The target was the HTH-type transcriptional regulator Xre from Eubacteriales, with the sequence: MFYDVYCALCEKNGLTPSGAASKIGFNRASVTVWKNTGKAPKQELLLKIADFFGVTTDYLLTGDENKKAPTQEGERKVSDDDIKFALWGTREIDDDVLDRVKQFAKFAQENEKNK

The starting antibody Fv, numbered sequentially along each of VH and VL, was: VH: QVQLVQSGAEVKKPGSSVKVSCKASGYTITDYAMHWVRQAPGQGLEWIGYIFLSEDDIEYNQKFKDKATITADESTNTAYMELSSLRSEDTAVYYCARWDIGLDYWGQGTLVTVSS VL: DIQMTQSPSTLSASVGDRVTITCSASSSIKNYHWYQQKPGKAPKLLIYTTSSLESGVPARFSGSGSGTEFTLTISSLQPDDFATYYCHQDLSSPWTFGQGTKVEVK

The two are predicted to dock like this:
């Protein structure tokens, strides 16, 4: 069922299903519709979700691990949200907290240069 | 086949209330959000709010939160919207519409006319 | 609140014309929809998610845009296309429609 694959991908990426909806750019009520009906998204949205998670649409529809990686997959760029996930295990971190961590990292690097 | 059938036109006096029904067929109303949209004569579309029963979720446009009350009955597969304290500016066609990536199915509309 | 402003408000055109309707959002939105409404009828979903045609919608309709500027294009206007068109966003509450663009016979 698409809903289960979507939720598993959200969890793996430190996102709530609604949080992923916000980042991809669709109304979160769609997630509940998929849960209730067992239906997959319309094709345009399915493509957006596949692109966001870096997986094929066939993987999203079937859950078949053999279909997970796209044949000609482009690499995802590391975003601030990816950094939040790496550091805290969740993407639900205030931007000012991340900015302070970035400032501390910069300070630490400058002290290294003074050696 | 998905179909939304609304109750018939209403003529109301100022200060009264009206309850518009929207009966769904071809799907179960708990599976999708049901929205209400109004259109005053010669005007555009204006979103009132929605009910999403499986989420226990009702949301109103702030403009209508003291005007409209949205409910639904799972056993009859019917959504309702009640408008209270009617005024002449509440004269409009009121639509129910199902949401599935946009408002994909609409009722035929219910004309509510408020006049002295 | 995100305001959706359509241009033009009224458009006079002849059968066969290429018609372009614009929708400007007051702040950036990722996706939106287009609806067609004929007199005395409920609106009909035409385009969802910026550029995807709803089932049964003719290929002469197309949508495009990003950020705050979106367009609906009819490549060759047909008699069935004289109607009012609305853009709609459902990503930020309250959900808002454009004021409408009436396409009428020249």

All structures of target and binder were modelled, and the binding outcomes were predicted from them rather than measured.

The first candidate changed S to I at VH position 54, which weakened the predicted interaction relative to the starting template. In CDR-H2, the serine had formed a hydrogen bond with target N36. An isoleucine side chain cannot do this, which may explain the loss, although the candidate could not be reliably placed on the target.

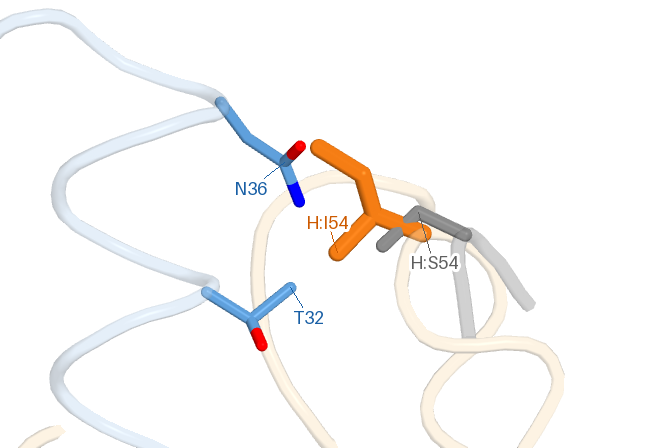
S to I at VH position 54 is overlaid on the earlier pose, with the old side chain gray, the new one orange, and target T32 and N36 blue. Dashes in these pictures mark polar contacts in a single prediction; a bond that most other predictions lack is treated as absent in the text.

With Y to L at VH position 32 and E to Y at VL position 54, the Fv ended up a far weaker predicted binder. VH Y32 had rested against target V33 and T37 and hydrogen-bonded to target K39, while VL E54 had formed a salt bridge with target K42. The mutations removed both the hydroxyl and the charge that suited these lysines, but no dependable complex emerged, and their effects could not be separated.

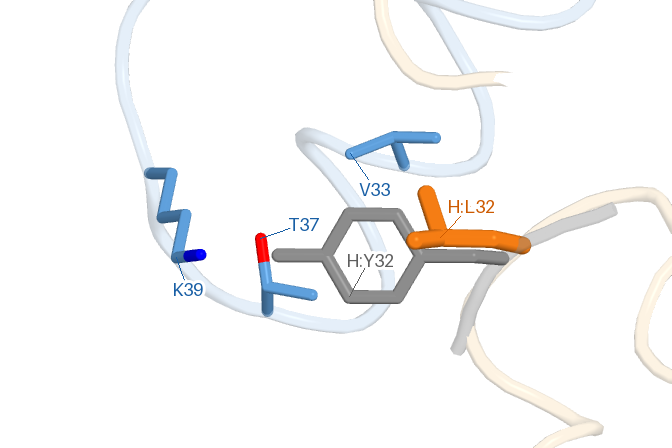
Y to L at VH position 32 is shown with target V33, T37 and K39.

For the candidate combining D to M at position 31, E to D at 55, W to L at 99 and I to E at 101, all in VH, predicted binding grew greatly, and it became the template. In CDR-H3, E101 kept the isoleucine's contacts with target K42 and L45 and added a hydrogen bond to the K42 backbone, plausibly a better fit for this lysine-rich region. The smaller VH L99 still met target N27 but no longer reached A29 or S30. VH M31 and D55 preserved their predecessors' contacts, while VH Y32 lost its hydrogen bond to target K39 and VL L91 its contact with target N27. No single mutation could be credited.

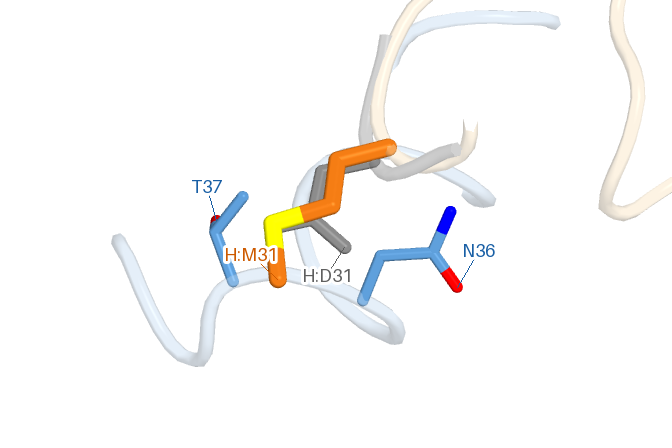
D to M at VH position 31 is shown with target N36 and T37.

When D to W at VH position 100 was set against this template, its predicted binding was inferior. The CDR-H3 aspartate had formed a salt bridge with target K39, whereas the tryptophan lay against target S30, V33 and W34. The added surface apparently did not repay the lost charge pair.

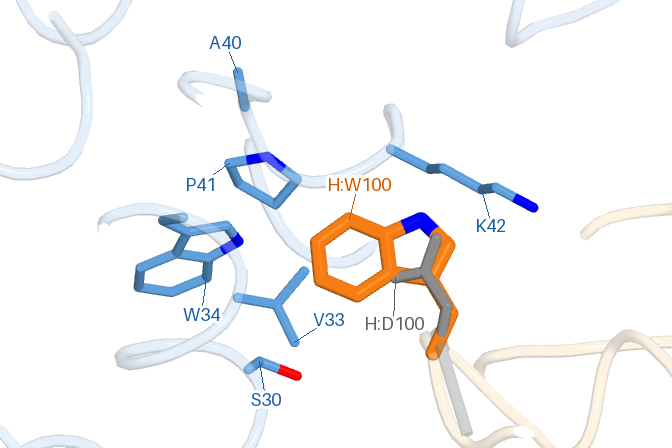
D to W at VH position 100 is shown near target S30, V33 and W34, with the old binder overlaid on the new pose.

Relative to the template, F to G at VH position 52, together with Y to E at 48, S to D at 51 and L to H at 91 in VL, made the predicted interaction far weaker. Glycine removed the ring that had covered target A29 and T32, and VL D51 lost a marginal contact with target E44. VL E48 gained a salt bridge to target K42, and VL H91 traded contact with target F26 for a hydrogen bond to the G25 backbone. Elsewhere, VH T30 and Y50 gained interactions while VH M31 and VL K30 lost some. The new polar contacts seemingly could not offset the lost packing.

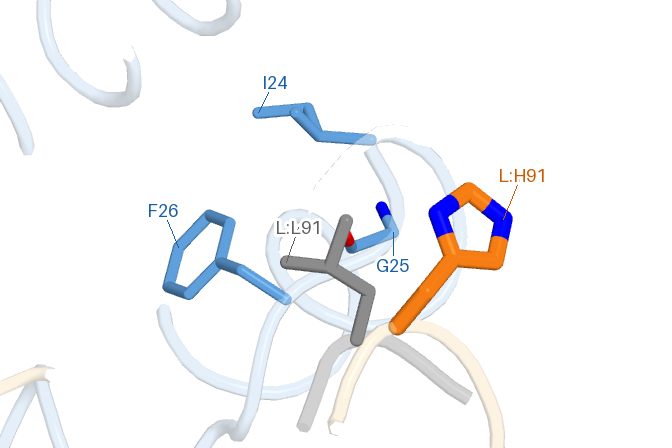
L to H at VL position 91 is shown near target I24, G25 and F26, with the old binder overlaid on the new pose.

Introducing S to L at VL position 52 and E to N at VL position 54 produced a weaker predicted binder. In CDR-L2, the leucine settled against target Q43 and E44, but the neutral asparagine only grazed target K42, and VH L99 lost contact with target N27. Losing the glutamate's salt bridge to K42 was a likely cost.

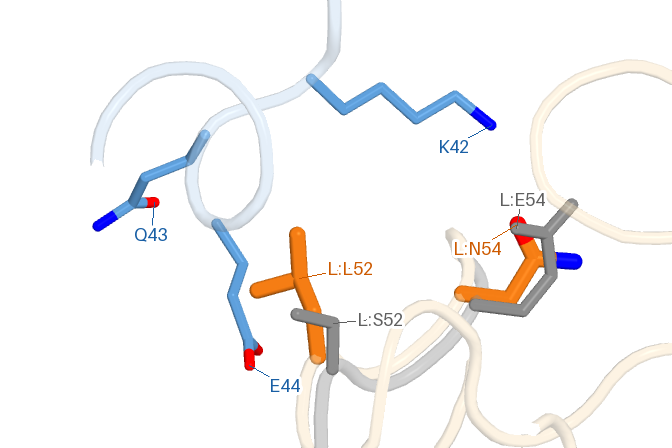
S to L at VL position 52 and E to N at 54 are shown with target K42, Q43 and E44.

For the candidate with T to I at 30 and D to T at 55 in VH, and L to F at 91 and W to Y at 95 in VL, predicted binding shrank sharply. VH D55 had hydrogen-bonded to target T32 and VL L91 had lain against target G25 and F26, while the other two residues were peripheral. Without a reliable model of the complex, the cause remained open.

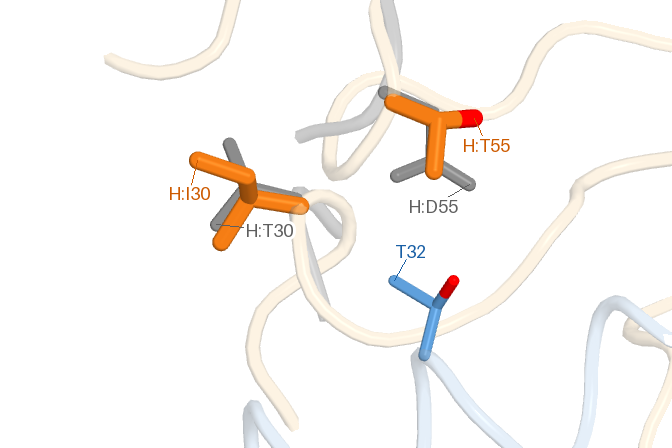
D to T at VH position 55 and T to I at 30 are overlaid on the earlier pose, with target T32.

A candidate pairing D to I at VH position 55 with L to Q at VL position 91 was computed to bind far less well than the template. It too lacked a trustworthy pose. A nonpolar side chain had replaced the hydrogen-bond partner of target T32, and a polar one the leucine beside target F26, so either mismatch could have contributed.

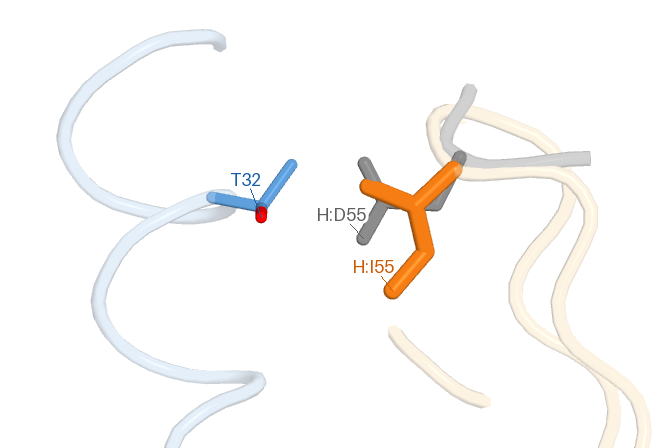
D to I at VH position 55 is shown with target T32.

Relative to the template, K to R at VL position 30 weakened the modelled interaction. This CDR-L1 residue stayed against target G25 but exchanged a hydrogen bond to the backbone of target K23 for one between its own backbone and target K48. VH E101 gained contact with target P41, and VH L99 lost target N27. Since the charge was unchanged, the shape of arginine may have fitted less well.

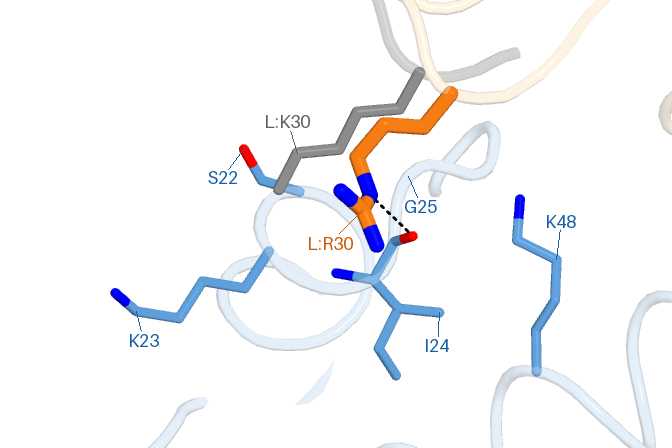
K to R at VL position 30 is shown with target K23, G25 and K48.

With Y to V at 32 and E to V at 101 in VH, and N to V at 31 and S to K at 52 in VL, the Fv became a much weaker predicted binder. No convincing complex was obtained. The two VL residues had only brushed the target, so removing the VH Y32 ring from target V33 and T37, or the VH E101 hydrogen bond to target K42, seemed the likelier cause.

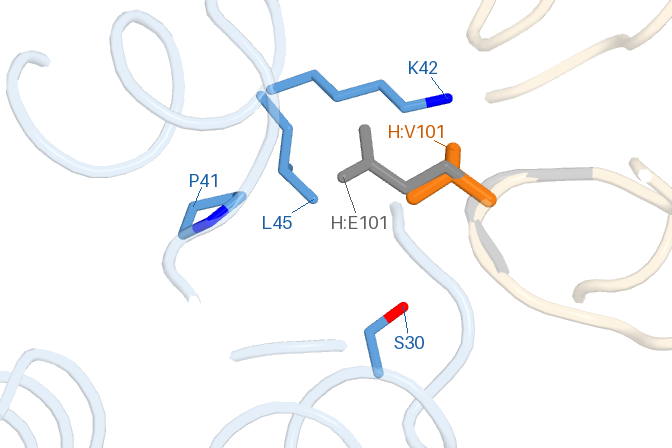
E to V at VH position 101 is overlaid on the earlier pose, near target P41, K42 and L45.

For S to G at VL position 52, predicted binding grew, and the candidate became the template. Like the serine, the glycine only skimmed target E44, and the gains appeared elsewhere. VL Y48 added a hydrogen bond to the backbone of target Q43, VL N31 reached target K48, and VH E101 reached target P41. The small, flexible glycine may have let the surrounding residues settle closer.

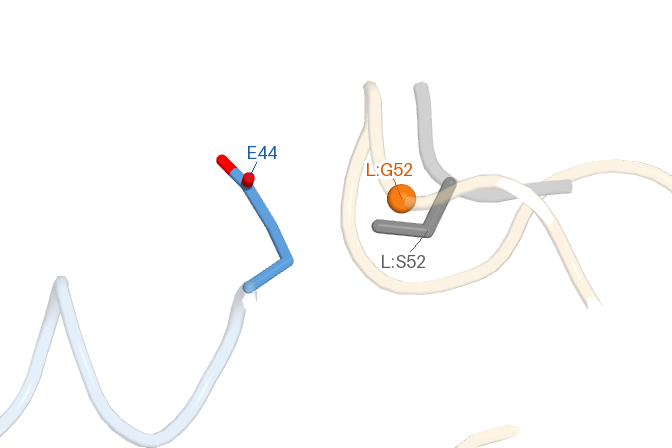
S to G at VL position 52 is shown with target E44.

Set against the new template, Y to N at VL position 48 with T to R at VL position 49 gave inferior predicted binding. The framework tyrosine had lain along target K42 and E44 and hydrogen-bonded to the backbone of Q43 and E44, whereas the shorter asparagine made no lasting contact. The arginine replaced threonine's packing against target E44 and K48 with a positive charge near K48, which was probably repulsive. VL N31 and S51 also lost interactions with this helix.

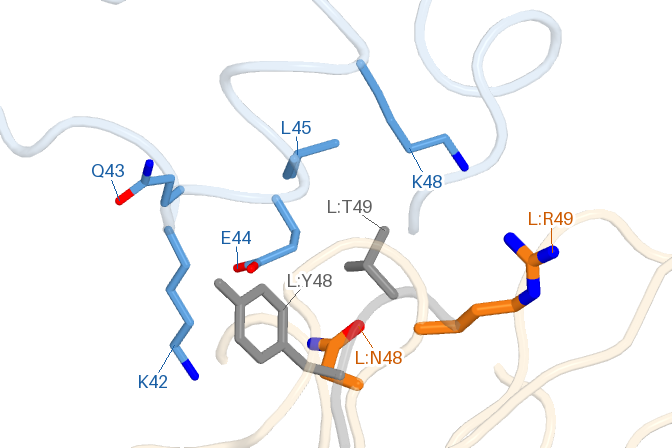
Y to N at VL position 48 and T to R at 49 are shown with target K42, Q43, E44 and K48.

Relative to the template, D to S at VL position 90 made the predicted interaction weaker. The hydrogen bond from this CDR-L3 backbone to target N27 survived, while target K48 lost contact with VL N31 and gained a bond to the VL K30 backbone. These shifts did not clearly explain the result.

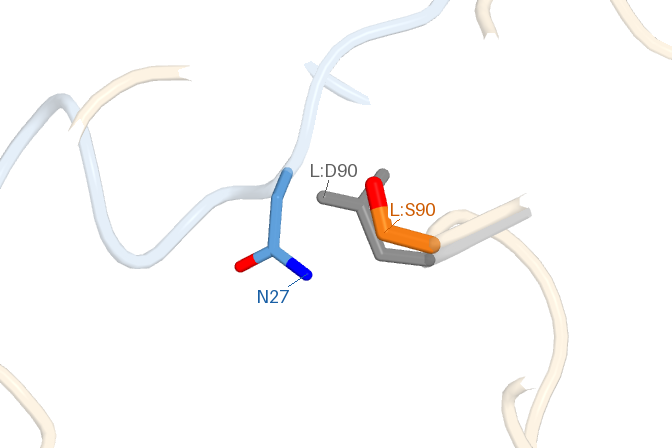
D to S at VL position 90 is shown with target N27.

Swapping Y to I at position 48, S to E at 51, D to E at 90 and L to I at 91, all in VL, left a far weaker predicted binder. VL I48 retained only the contact with target K42, and VL E51 put a negative charge beside target E44, where serine had made a hydrogen bond. VL E90 kept the backbone bond to target N27, while VL I91 touched target F26 but no longer G25. Lost contacts and repulsion plausibly acted together.

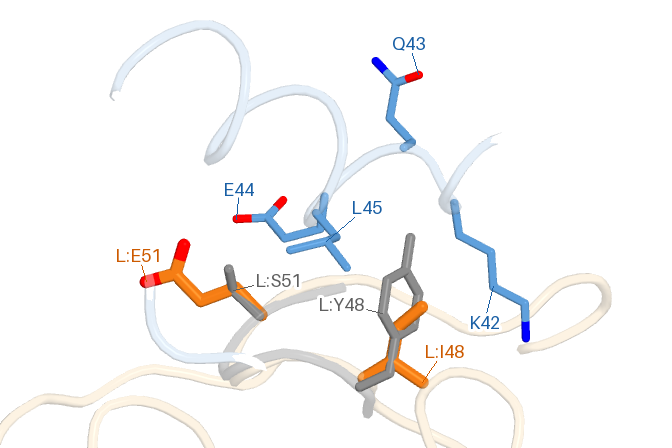
Y to I at VL position 48 and S to E at 51 are shown with target K42, Q43 and E44.

For M to D at VH position 31, predicted binding persisted at about the same strength, and the template was kept. Both CDR-H1 residues touched target N36 and T37 and hydrogen-bonded to N36 through their backbone, which may explain why the side chain mattered so little.

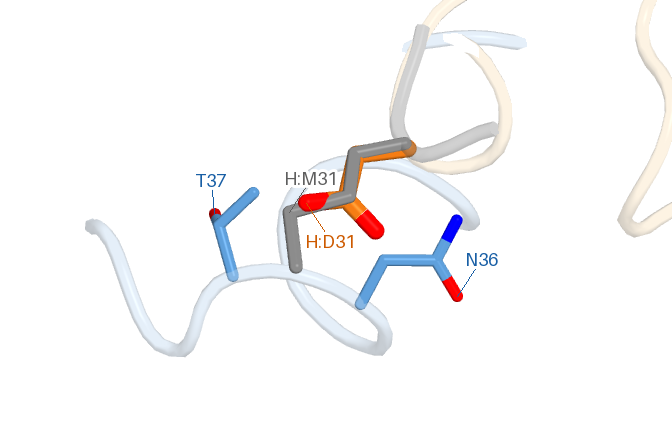
M to D at VH position 31 is shown with target N36 and T37.

When M to D at VH position 31 was combined with Y to I at VL position 32, predicted binding was superior to the template's, and both mutations were carried forward. The contacts of VH position 31 were again unchanged. Because that mutation had been neutral alone, the gain appeared to depend on VL I32 in CDR-L1. Neither tyrosine nor isoleucine there contacted the target consistently, so the effect was presumably indirect.

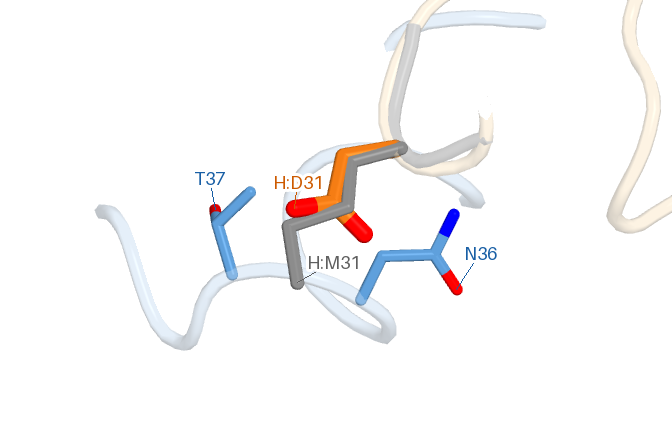
Target N36 and T37 are drawn beside M to D at VH position 31.

Relative to this template, D to T at VH position 55 with Y to K at VL position 48 made the predicted interaction far weaker. The mutations altered the partner of target T32 and replaced the ring spanning target K42 to E44 with a positive side chain. Repulsion from target K42 was possible, but the complex was too uncertain to show it.

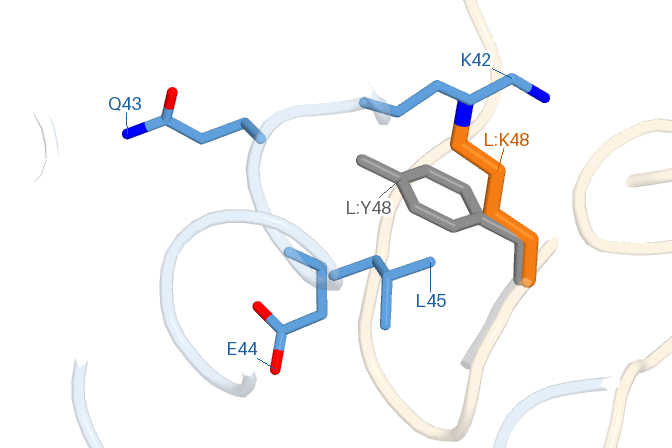
Y to K at VL position 48 is overlaid on the earlier pose, near target K42, Q43 and E44.

The best design was therefore the template that had acquired VL I32, and it was predicted to bind far better than the starting Fv. It carried E to D at 55, W to L at 99 and I to E at 101 in VH, and Y to I at 32 and S to G at 52 in VL.

Its sequence was: VH: QVQLVQSGAEVKKPGSSVKVSCKASGYTITDYAMHWVRQAPGQGLEWIGYIFLSDDDIEYNQKFKDKATITADESTNTAYMELSSLRSEDTAVYYCARLDEGLDYWGQGTLVTVSS VL: DIQMTQSPSTLSASVGDRVTITCSASSSIKNIHWYQQKPGKAPKLLIYTTSGLESGVPARFSGSGSGTEFTLTISSLQPDDFATYYCHQDLSSPWTFGQGTKVEVK

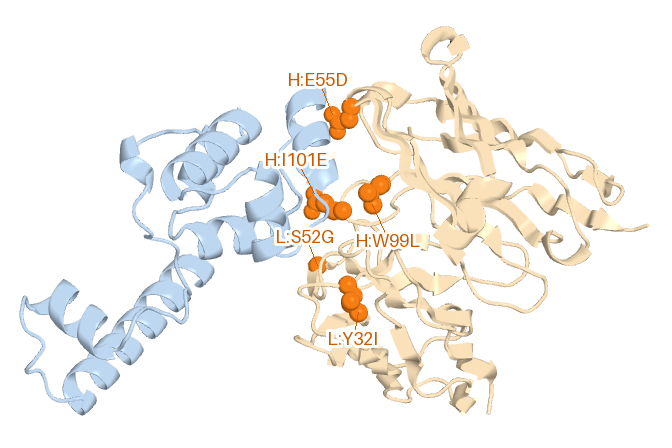
The whole final complex is shown with the target pale blue, the binder pale orange, and side chains that differ from the start as orange spheres.

Overall, the predictions favored acidic side chains facing the target loop that held K39 and K42. VH D100 and VL E54 formed salt bridges with these lysines, respectively, and VH E101 hydrogen-bonded to the target K42 backbone. They also favored keeping aromatic rings against the neighboring helices, with VH Y32 on target V33 and T37, VH F52 on target A29 and T32, and VL Y48 along target K42 to E44. Small polar residues at VH S54, VH D55 and VL S51 supplied hydrogen bonds to target N36, T32 and E44, while leucines at VL 91 and VH 99 covered the target loop from G25 to N27. Many of these positions were changed only in combination, so their individual preferences remained tentative.

Lysine was preferred to arginine at VL 30, and aspartate to serine at VL 90, whereas VH 31 accepted either aspartate or methionine. Glycine at VL 52 and isoleucine at VL 32 were favored despite little or no direct contact. The predictions argued against trading salt bridges for hydrophobic bulk, removing the rings at VH 32, VH 52 or VL 48, and placing a positive charge beside target K48 or a negative one beside target E44.